The target is a PilZ domain-containing protein from Nitrospirota.

Target sequence: MEGRKHTRFAVQLPVSFSGDQLSDGGTILNVSAEGCAITSDTVVGVAVYLQLTMQLREREEPVQVDLAAVRWVSKSRFGVEFIKIRPEEGERLKKFVKVLESTT

Starting nanobody (VHH), numbered sequentially along the chain: QVQLVESGGGLVQAGGSLRLSCAASGSIGRLILAGWYRQAPGKQRELVATITSIGITNYADSVKGRFTISRDNAKNTVYLQMNSLKPEDTAVYYCRHVDFSGNRRPAYWGQGTQVTVSS

Predicted complex (target, then binder):
């Protein structure tokens, strides 16, 4: 896949998302340090901004993304870019992605 | 299986308050989201408020500042404190619980509780 800056890793992980007048759960289908793809029954629009709560590991606190932008939508799937994430949360995400790299 | 039992609805005068409760029981999985929705006669069901497993809340603009969602993790119960009620808040209120189990996201709904606000 030409055009990606960072490798995305296939996963099946729970996420909640919320924005202006919408909030639902979804499943993360792939993830990198910079974004993820999500499937959900809720229709979102391109250029919508969301907060995300990502449960990356079952026995750890979810990772919070304070601002993510919807970059594409295809049927029940959409992709987001992480725009704002607190440094501690960002480090937790990077560590998780490193674990995925080392196990593939 | 998860069962949701709602309580706290009723008739109240405008300006009054009610507190709705939604108790979850059964094999409760990993919570993604819990929330309250409402449907007035002849209208589509609408979001009122949601809360995540870590307490992040979201509110419809029409209820901000008047309604508060909260969760008691020990009792697996979600609350909606409704203050400064208006006739426009009259609706059936539904509790919703979205879990994650395996690769599925089952959603559970309560049966609804009527809230009627008289002028």
């Amino acid at each position: 896949m030409e055009g990606r800056k960072h490798t995305r890793f296939a996963v099946q992980l729970p996420v909640s998302f919320s924005g202006d007048q919408l909030s639902d759960g979804g499943t993360i289908l792939n993830v990198s340090a910079e974004g993820c793809a999500i499937t959900s029954d809720t229709v979102v629009g391109v250029a919508v901004y969301l907060q995300l709560t990502m449960q990356l590991r079952e026995r750890e606190e979810p990772v919070q993304v304070d601002l993510a932008a919807v970059r594409w939508v295809s049927k029940s799937r959409f992709g987001v870019e992480f725009i704002k994430i607190r440094p501690e949360e960002g480090e937790r995400l990077k560590k998780f992605v490193k674990v995925l790299e080392s196990t593939t | 299986q998860v069962q949701l039992v709602e309580s706290g609805g009723g008739l109240v005068q405008a300006g009054g308050s009610l507190r709705l409760s939604c108790a979850a029981s059964g094999s409760i999985g990993r919570l993604i989201l819990a929330g309250w929705y409402r449907q007035a006669p002849g209208k589509q069901r609408e979001l009122v408020a949601t809360i995540t497993s870590i307490g992040i809340t979201n509110y419809a603009d029409s209820v901000k500042g008047r309604f508060t969602i909260s969760r008691d993790n020990a009792k697996n119960t979600v609350y909606l404190q409704m203050n400064s009620l208006k006739p426009e808040d009259t609706a059936v209120y539904y509790c919703r619980h979205v879990d994650f189990s395996g690769n599925r996201r089952p959603a559970y709904w309560g049966q609804g509780t009527q809230v009627t606000v008289s002028s």

All structures and outcomes described here were computed, and none was measured in an experiment.

Trial 1 made the replacement I32L in the binder's CDR1, and computed binding went up. Ile32 had rested against target Pro14 and Ser16. Leucine kept those contacts and also reached Val15, suggesting that branching farther from the backbone suited this strand. Elsewhere, binder Asn58 and Arg105 gained hydrogen bonds to the target backbone at Gly19 and Gly25, respectively. This variant became the current lead.

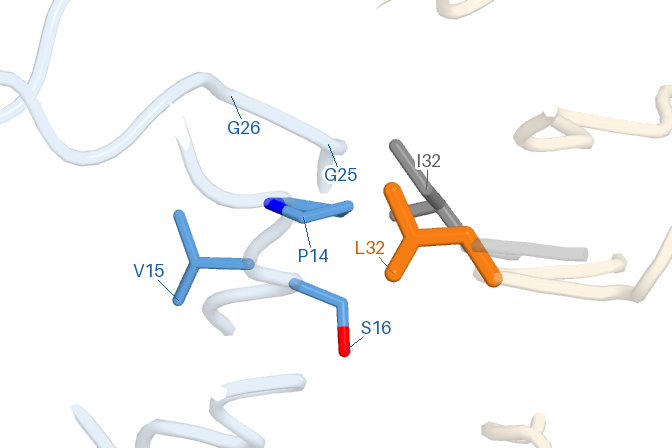
I32L is shown with the old side chain in gray, the new one in orange, and target Pro14, Val15, Ser16, Gly25 and Gly26 in blue. Each close-up shows one of several predicted models, with close polar atoms joined by dashes; only those that persist from model to model count as bonds in the text.

Trial 2 combined R96H and R105S in CDR3, and predicted affinity stayed about level. His96 gave up the arginine's salt bridge to target Asp24, while Ser105 lost the hydrogen bond to target Thr27 but bonded to the backbone of Val15 and Gly26. The binder shifted, and its Tyr37 formed hydrogen bonds with target Ser23, perhaps offsetting the losses. Neither replacement was kept.

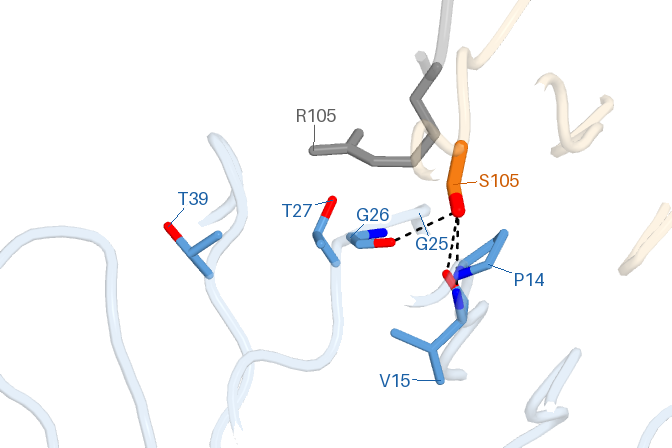
R105S is shown near target Val15, Gly25, Gly26 and Thr27.

In trial 3, L33F in CDR1 with T57V in CDR2 was computed to be strongly unfavorable. Leu33 had touched target Ser16, Ser23 and Asp24, whereas phenylalanine lay against Asp24 and Gly25. Position 57 had no lasting target contact in either form. The ring may have fitted poorly beside the serines, although T57V could also have contributed.

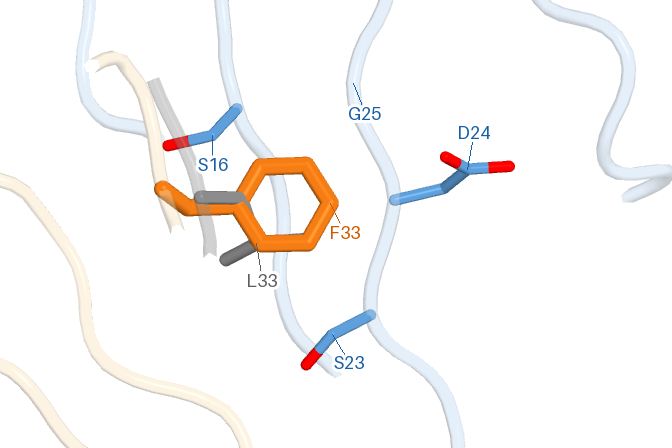
L33F is shown with target Ser16, Ser23, Asp24 and Gly25.

Trial 4 paired L33R with N58S in CDR2, and predicted affinity was far lower. In the current lead, Asn58 lay against target Ser18 and hydrogen-bonded to Ser23 and the backbone of Gly19 and Leu22. The variant could not be placed reliably on the target. Shortening residue 58 or putting a charge where Leu33 had packed might explain the decline.

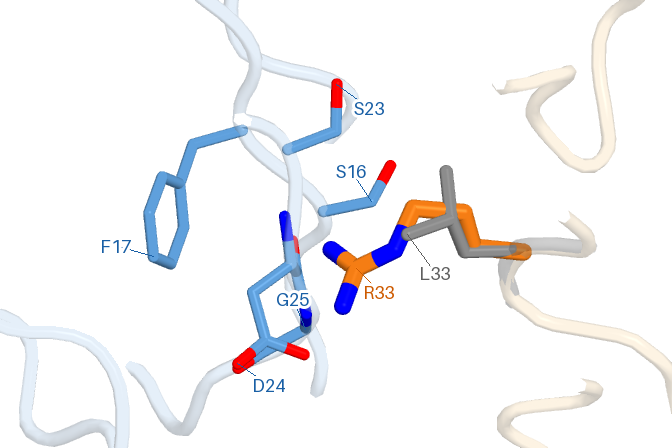
L33R is laid onto the earlier design's pose, near target Ser16, Ser23 and Asp24.

Trial 5 tested I56T in CDR2 with R105N, and the predicted effect was roughly neutral. Residue 56 only grazed the target before and after. Asn105 still lay along target Gly25 and Gly26 and bonded to Thr27, but lacked arginine's hydrogen bonds to the glycines. New packing by binder Arg30 and Asn103 may have compensated. The current lead was unchanged.

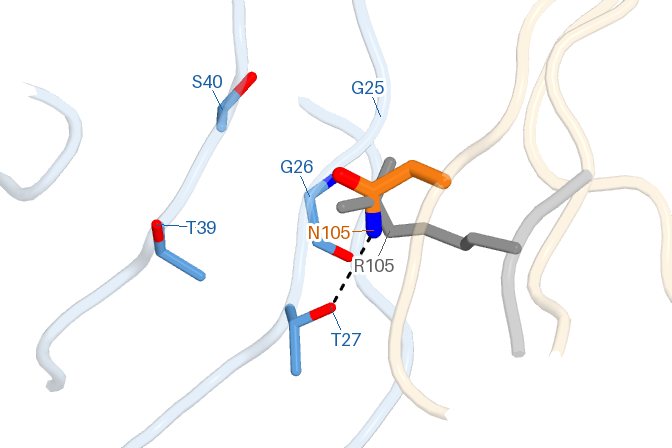
R105N is shown beside target Gly25, Gly26, Thr27, Thr39 and Ser40.

With F100L and N103D, both in CDR3, trial 6 sent computed binding sharply down. Leu100 touched target Pro14 and Gln55 as phenylalanine had, but Asp103 lost the hydrogen bond to target Gln12. Leucine offers less packing surface, and an aspartate side chain cannot donate a hydrogen bond as asparagine can, so either replacement could have mattered.

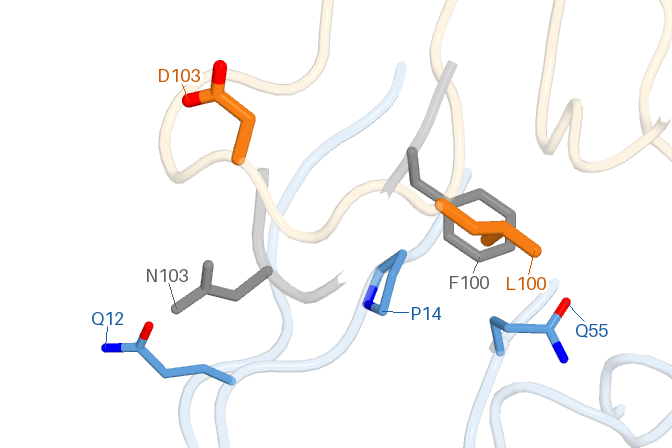
F100L and N103D are shown with target Gln12, Pro14 and Gln55.

Trial 7 introduced F100D and R105G, a pair expected to hurt greatly. No trustworthy bound arrangement emerged. Plausibly, a charged aspartate was a poor substitute for the ring against target Pro14, while glycine left no side chain to follow the target strand from Gly25 to Thr27.

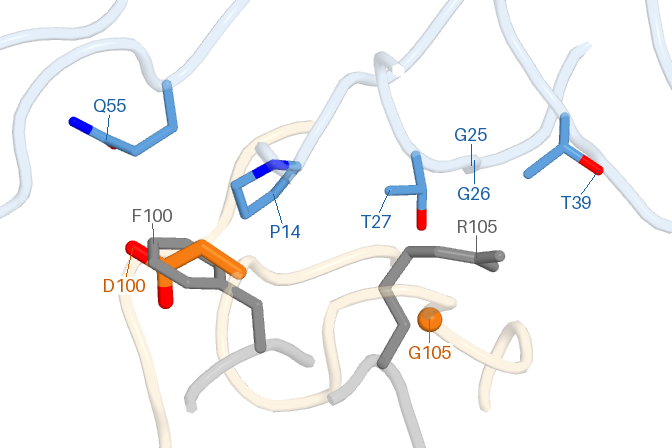
R105G and F100D are shown near target Pro14, Gly25, Gly26, Thr27 and Gln55.

For L32F and R105H in trial 8, the predicted effect was strongly negative. Despite its size, Phe32 made no stable contact where leucine had covered target Pro14 through Ser16. His105 stayed against target Gly25 and Gly26 but made none of arginine's hydrogen bonds. Both lost packing and lost bonding may have contributed.

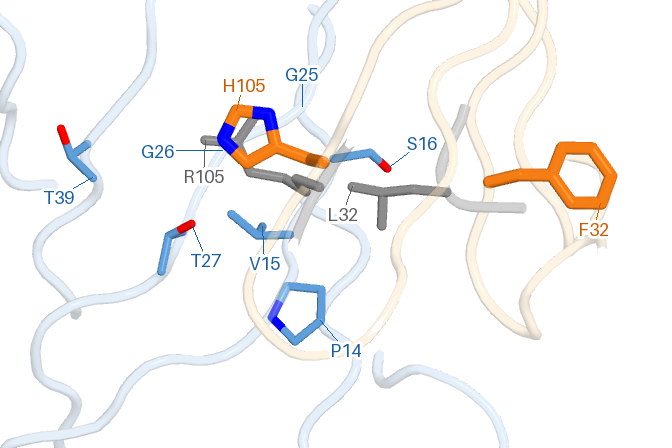
R105H and L32F are shown with target Pro14 through Ser16 and Gly25 through Thr27.

Trial 9 combined I56P with F100L, and computed binding fell steeply. The modelled complex was too uncertain to show new contacts. Ile56 had only brushed target Gln51 and Gln64, but proline restricts the backbone and might have distorted CDR2. F100L, which removed the ring from target Pro14, had now appeared in two unfavorable pairs, though never alone.

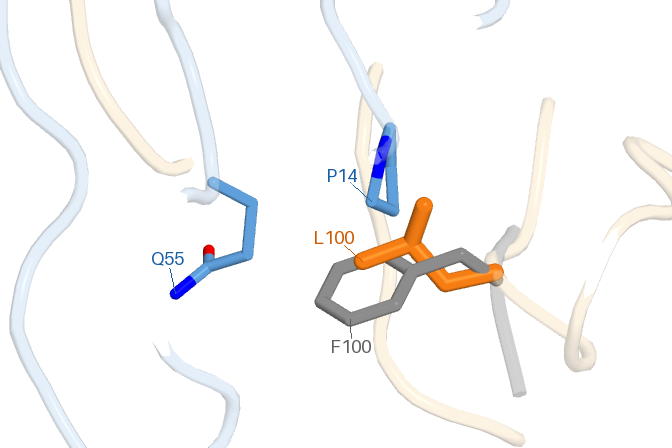
F100L is laid onto the earlier design's pose, beside target Pro14 and Gln55.

In trial 10, L33I and N58D were computed to be highly unfavorable. With no dependable pose, the cause remained uncertain. Aspartate could not donate the hydrogen bonds that asparagine can offer a backbone such as that of target Gly19 and Leu22, and isoleucine's branching may have disturbed the fit near target Ser23.

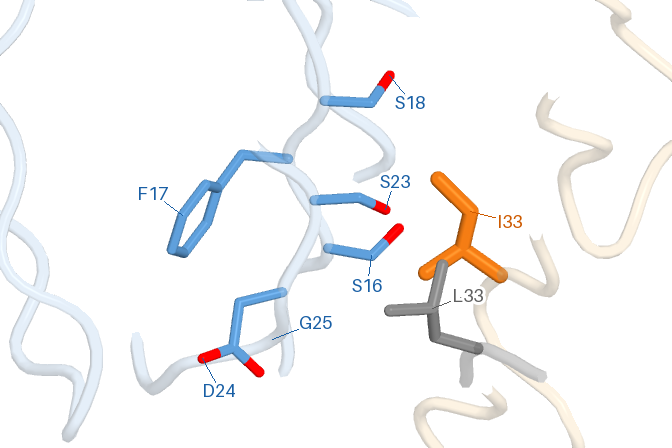
L33I is shown among target Ser16 through Ser18 and Ser23 through Gly25.

Trial 11 made R105N alone, and predicted affinity was lower. Asparagine preserved the hydrogen bond to target Thr27 but lost the packing and backbone bonds at Gly25 and Gly26, suggesting that arginine's reach was useful. The same replacement had been tolerated alongside I56T, a difference that the slight contacts of residue 56 did not explain.

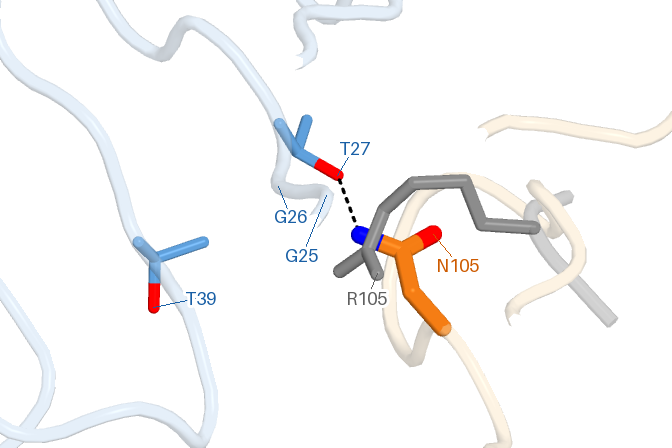
R105N is shown with target Gly25, Gly26, Thr27 and Thr39.

The single CDR2 replacement in trial 12, T50Q, had a large negative predicted effect. Thr50 had both nestled against target Ser23 and hydrogen-bonded to it, and the variant had no reliable placement. Glutamine is also polar but is longer, so this site probably favored a compact hydrogen-bonding group.

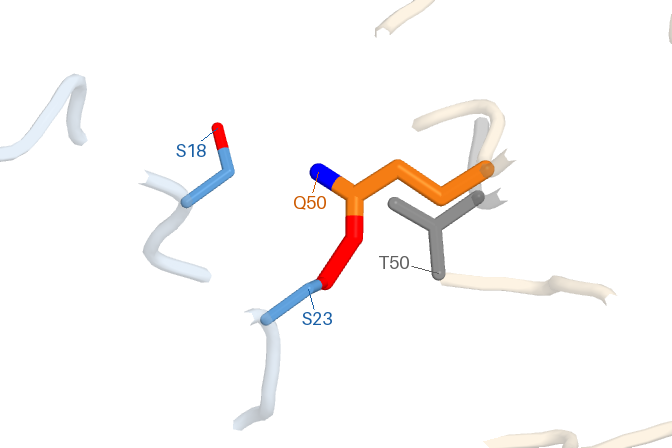
T50Q is shown beside target Ser18 and Ser23.

Trial 13 joined L32H to R105L, and computed binding went far down. The binder's position could not be established. Histidine brought a polar ring to the site facing target Pro14, and leucine could not reproduce arginine's hydrogen bonds to target Gly25 through Thr27. Either might have unsettled the interface.

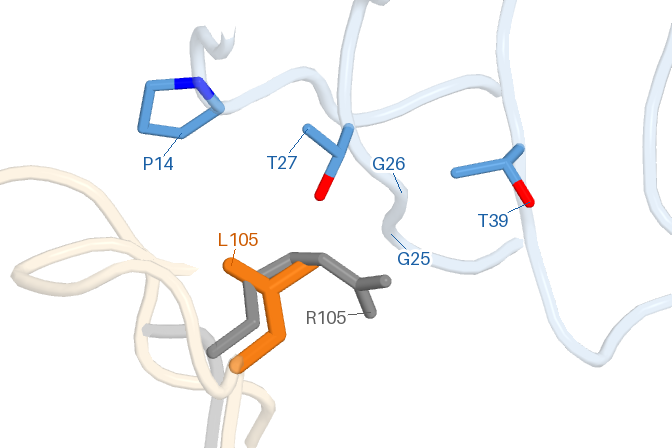
R105L is shown near target Pro14, Gly25, Gly26, Thr27 and Thr39.

Trial 14 tested N58I with F100W, and predicted affinity was higher. Ile58 gave up asparagine's hydrogen bonds and packed against target Ser18, Gln21 and Ser23. Trp100 left target Gln55 but kept Pro14 and spread onto Gln12, Leu13 and Thr27, while binder Arg30 picked up Gln55. Broader packing apparently outweighed the lost bonds, though neither replacement could be credited alone. Both joined I32L in the current lead.

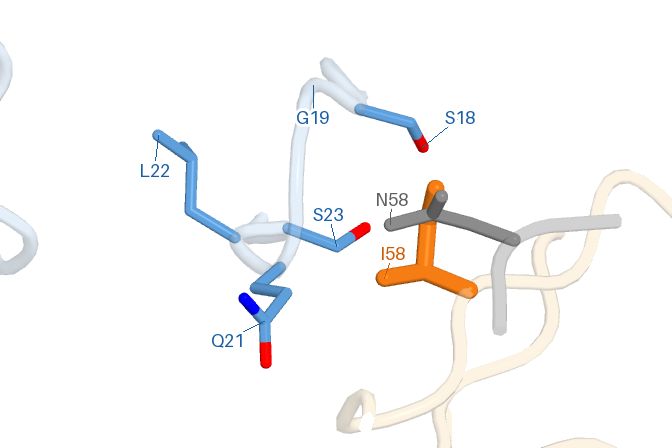
N58I is shown with target Ser18, Gly19, Gln21, Leu22 and Ser23.

L32N and R105Y, in trial 15, were expected to hurt considerably. Polar Asn32 lost leucine's contact with target Pro14. Tyr105 still covered target Gly25 and Gly26, but lacked the hydrogen bond to Thr27 and the salt bridge to Asp41 that arginine made in the current lead. New contacts from binder Arg30 and Leu31 evidently did not make up the difference.

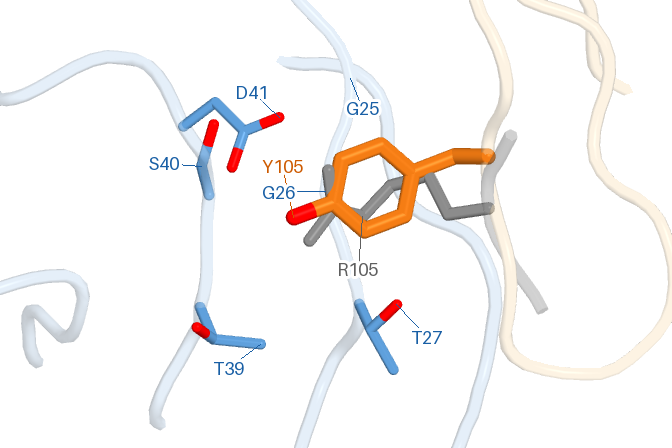
R105Y is shown near target Gly25, Gly26, Thr27 and Asp41.

Trial 16 made I58M and W100T, and the predicted effect was markedly negative. Met58 touched target Gln21 and Leu22 but left Ser18 and Ser23. Of tryptophan's broad footprint, Thr100 retained only target Pro14, and binder Asn103 lost its backbone hydrogen bond to target Gln12. This was consistent with a preference for a large ring at position 100, although methionine may have shared the cost.

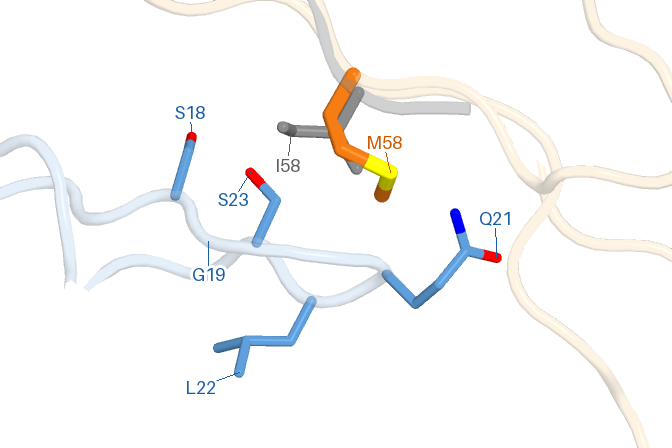
I58M is shown beside target Ser18, Gln21, Leu22 and Ser23.

Trial 17 paired T52N in CDR2 with S101L in CDR3, and the combination was computed to be favorable. Thr52 had scarcely reached target Ser16 and Ser18, whereas Asn52 hydrogen-bonded to target Ser16 and Thr53. Residue 101 had no persistent target contact either way. The longer amide's bonds offered the likelier explanation, but an indirect effect of Leu101 remained possible. Both replacements entered the current lead.

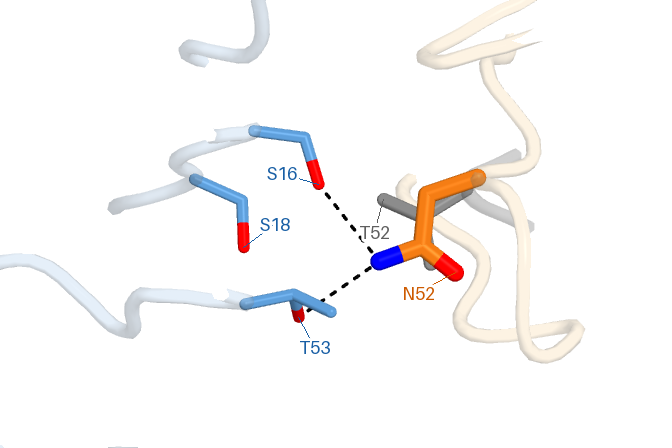
T52N is shown with target Ser16, Ser18 and Thr53.

The best design overall carried I32L, T52N, N58I, F100W and S101L. Its predicted affinity was far higher than that of the starting nanobody, and its interface was modelled with confidence.

Final sequence: QVQLVESGGGLVQAGGSLRLSCAASGSIGRLLLAGWYRQAPGKQRELVATINSIGITIYADSVKGRFTISRDNAKNTVYLQMNSLKPEDTAVYYCRHVDWLGNRRPAYWGQGTQVTVSS

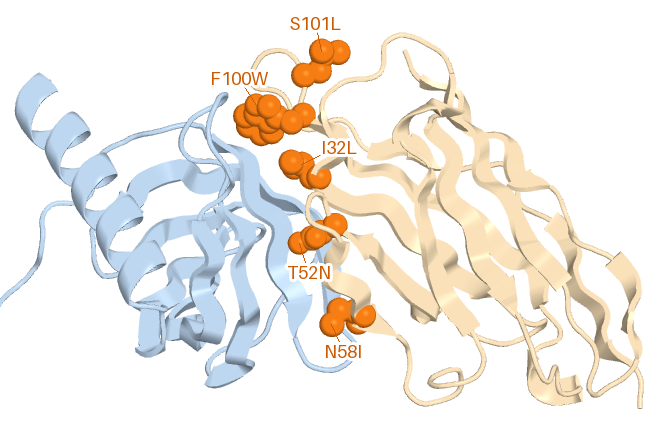
The whole final complex is shown with the target in pale blue, the binder in pale orange, and the side chains that differ from the start as orange spheres.

For this target, the predictions favored a binder that covered the exposed strands with well-fitted nonpolar side chains. Binder Leu32 and Trp100 both met target Pro14, and Ile58, introduced together with the tryptophan, lay over target Ser18 and Ser23. Leucine also remained the preferred residue at binder position 33, against target Asp24.

Around that packing, the predictions favored polar groups of suitable length: a compact Thr50 for target Ser23, an amide at 52 for target Ser16 and Thr53, and Asn103 beside target Gln12. Binder Arg96 and Arg105 supplied positive charge near target Asp24 and Asp41, with Arg105 also bonding to Thr27, although some paired replacements of these arginines were tolerated. Binder Arg30, Ile54 and Asp61 completed the interface but were never varied.

The clearest things to avoid, on these predictions, were glutamine at binder position 50 and asparagine on its own at 105. Designs also fared poorly with rings or polar groups at 32, substitutes for leucine at 33, serine, aspartate or methionine at 58, smaller nonaromatic residues at 100, or glycine, leucine or rings at 105. Those warnings came from paired replacements, so each position's share remained uncertain.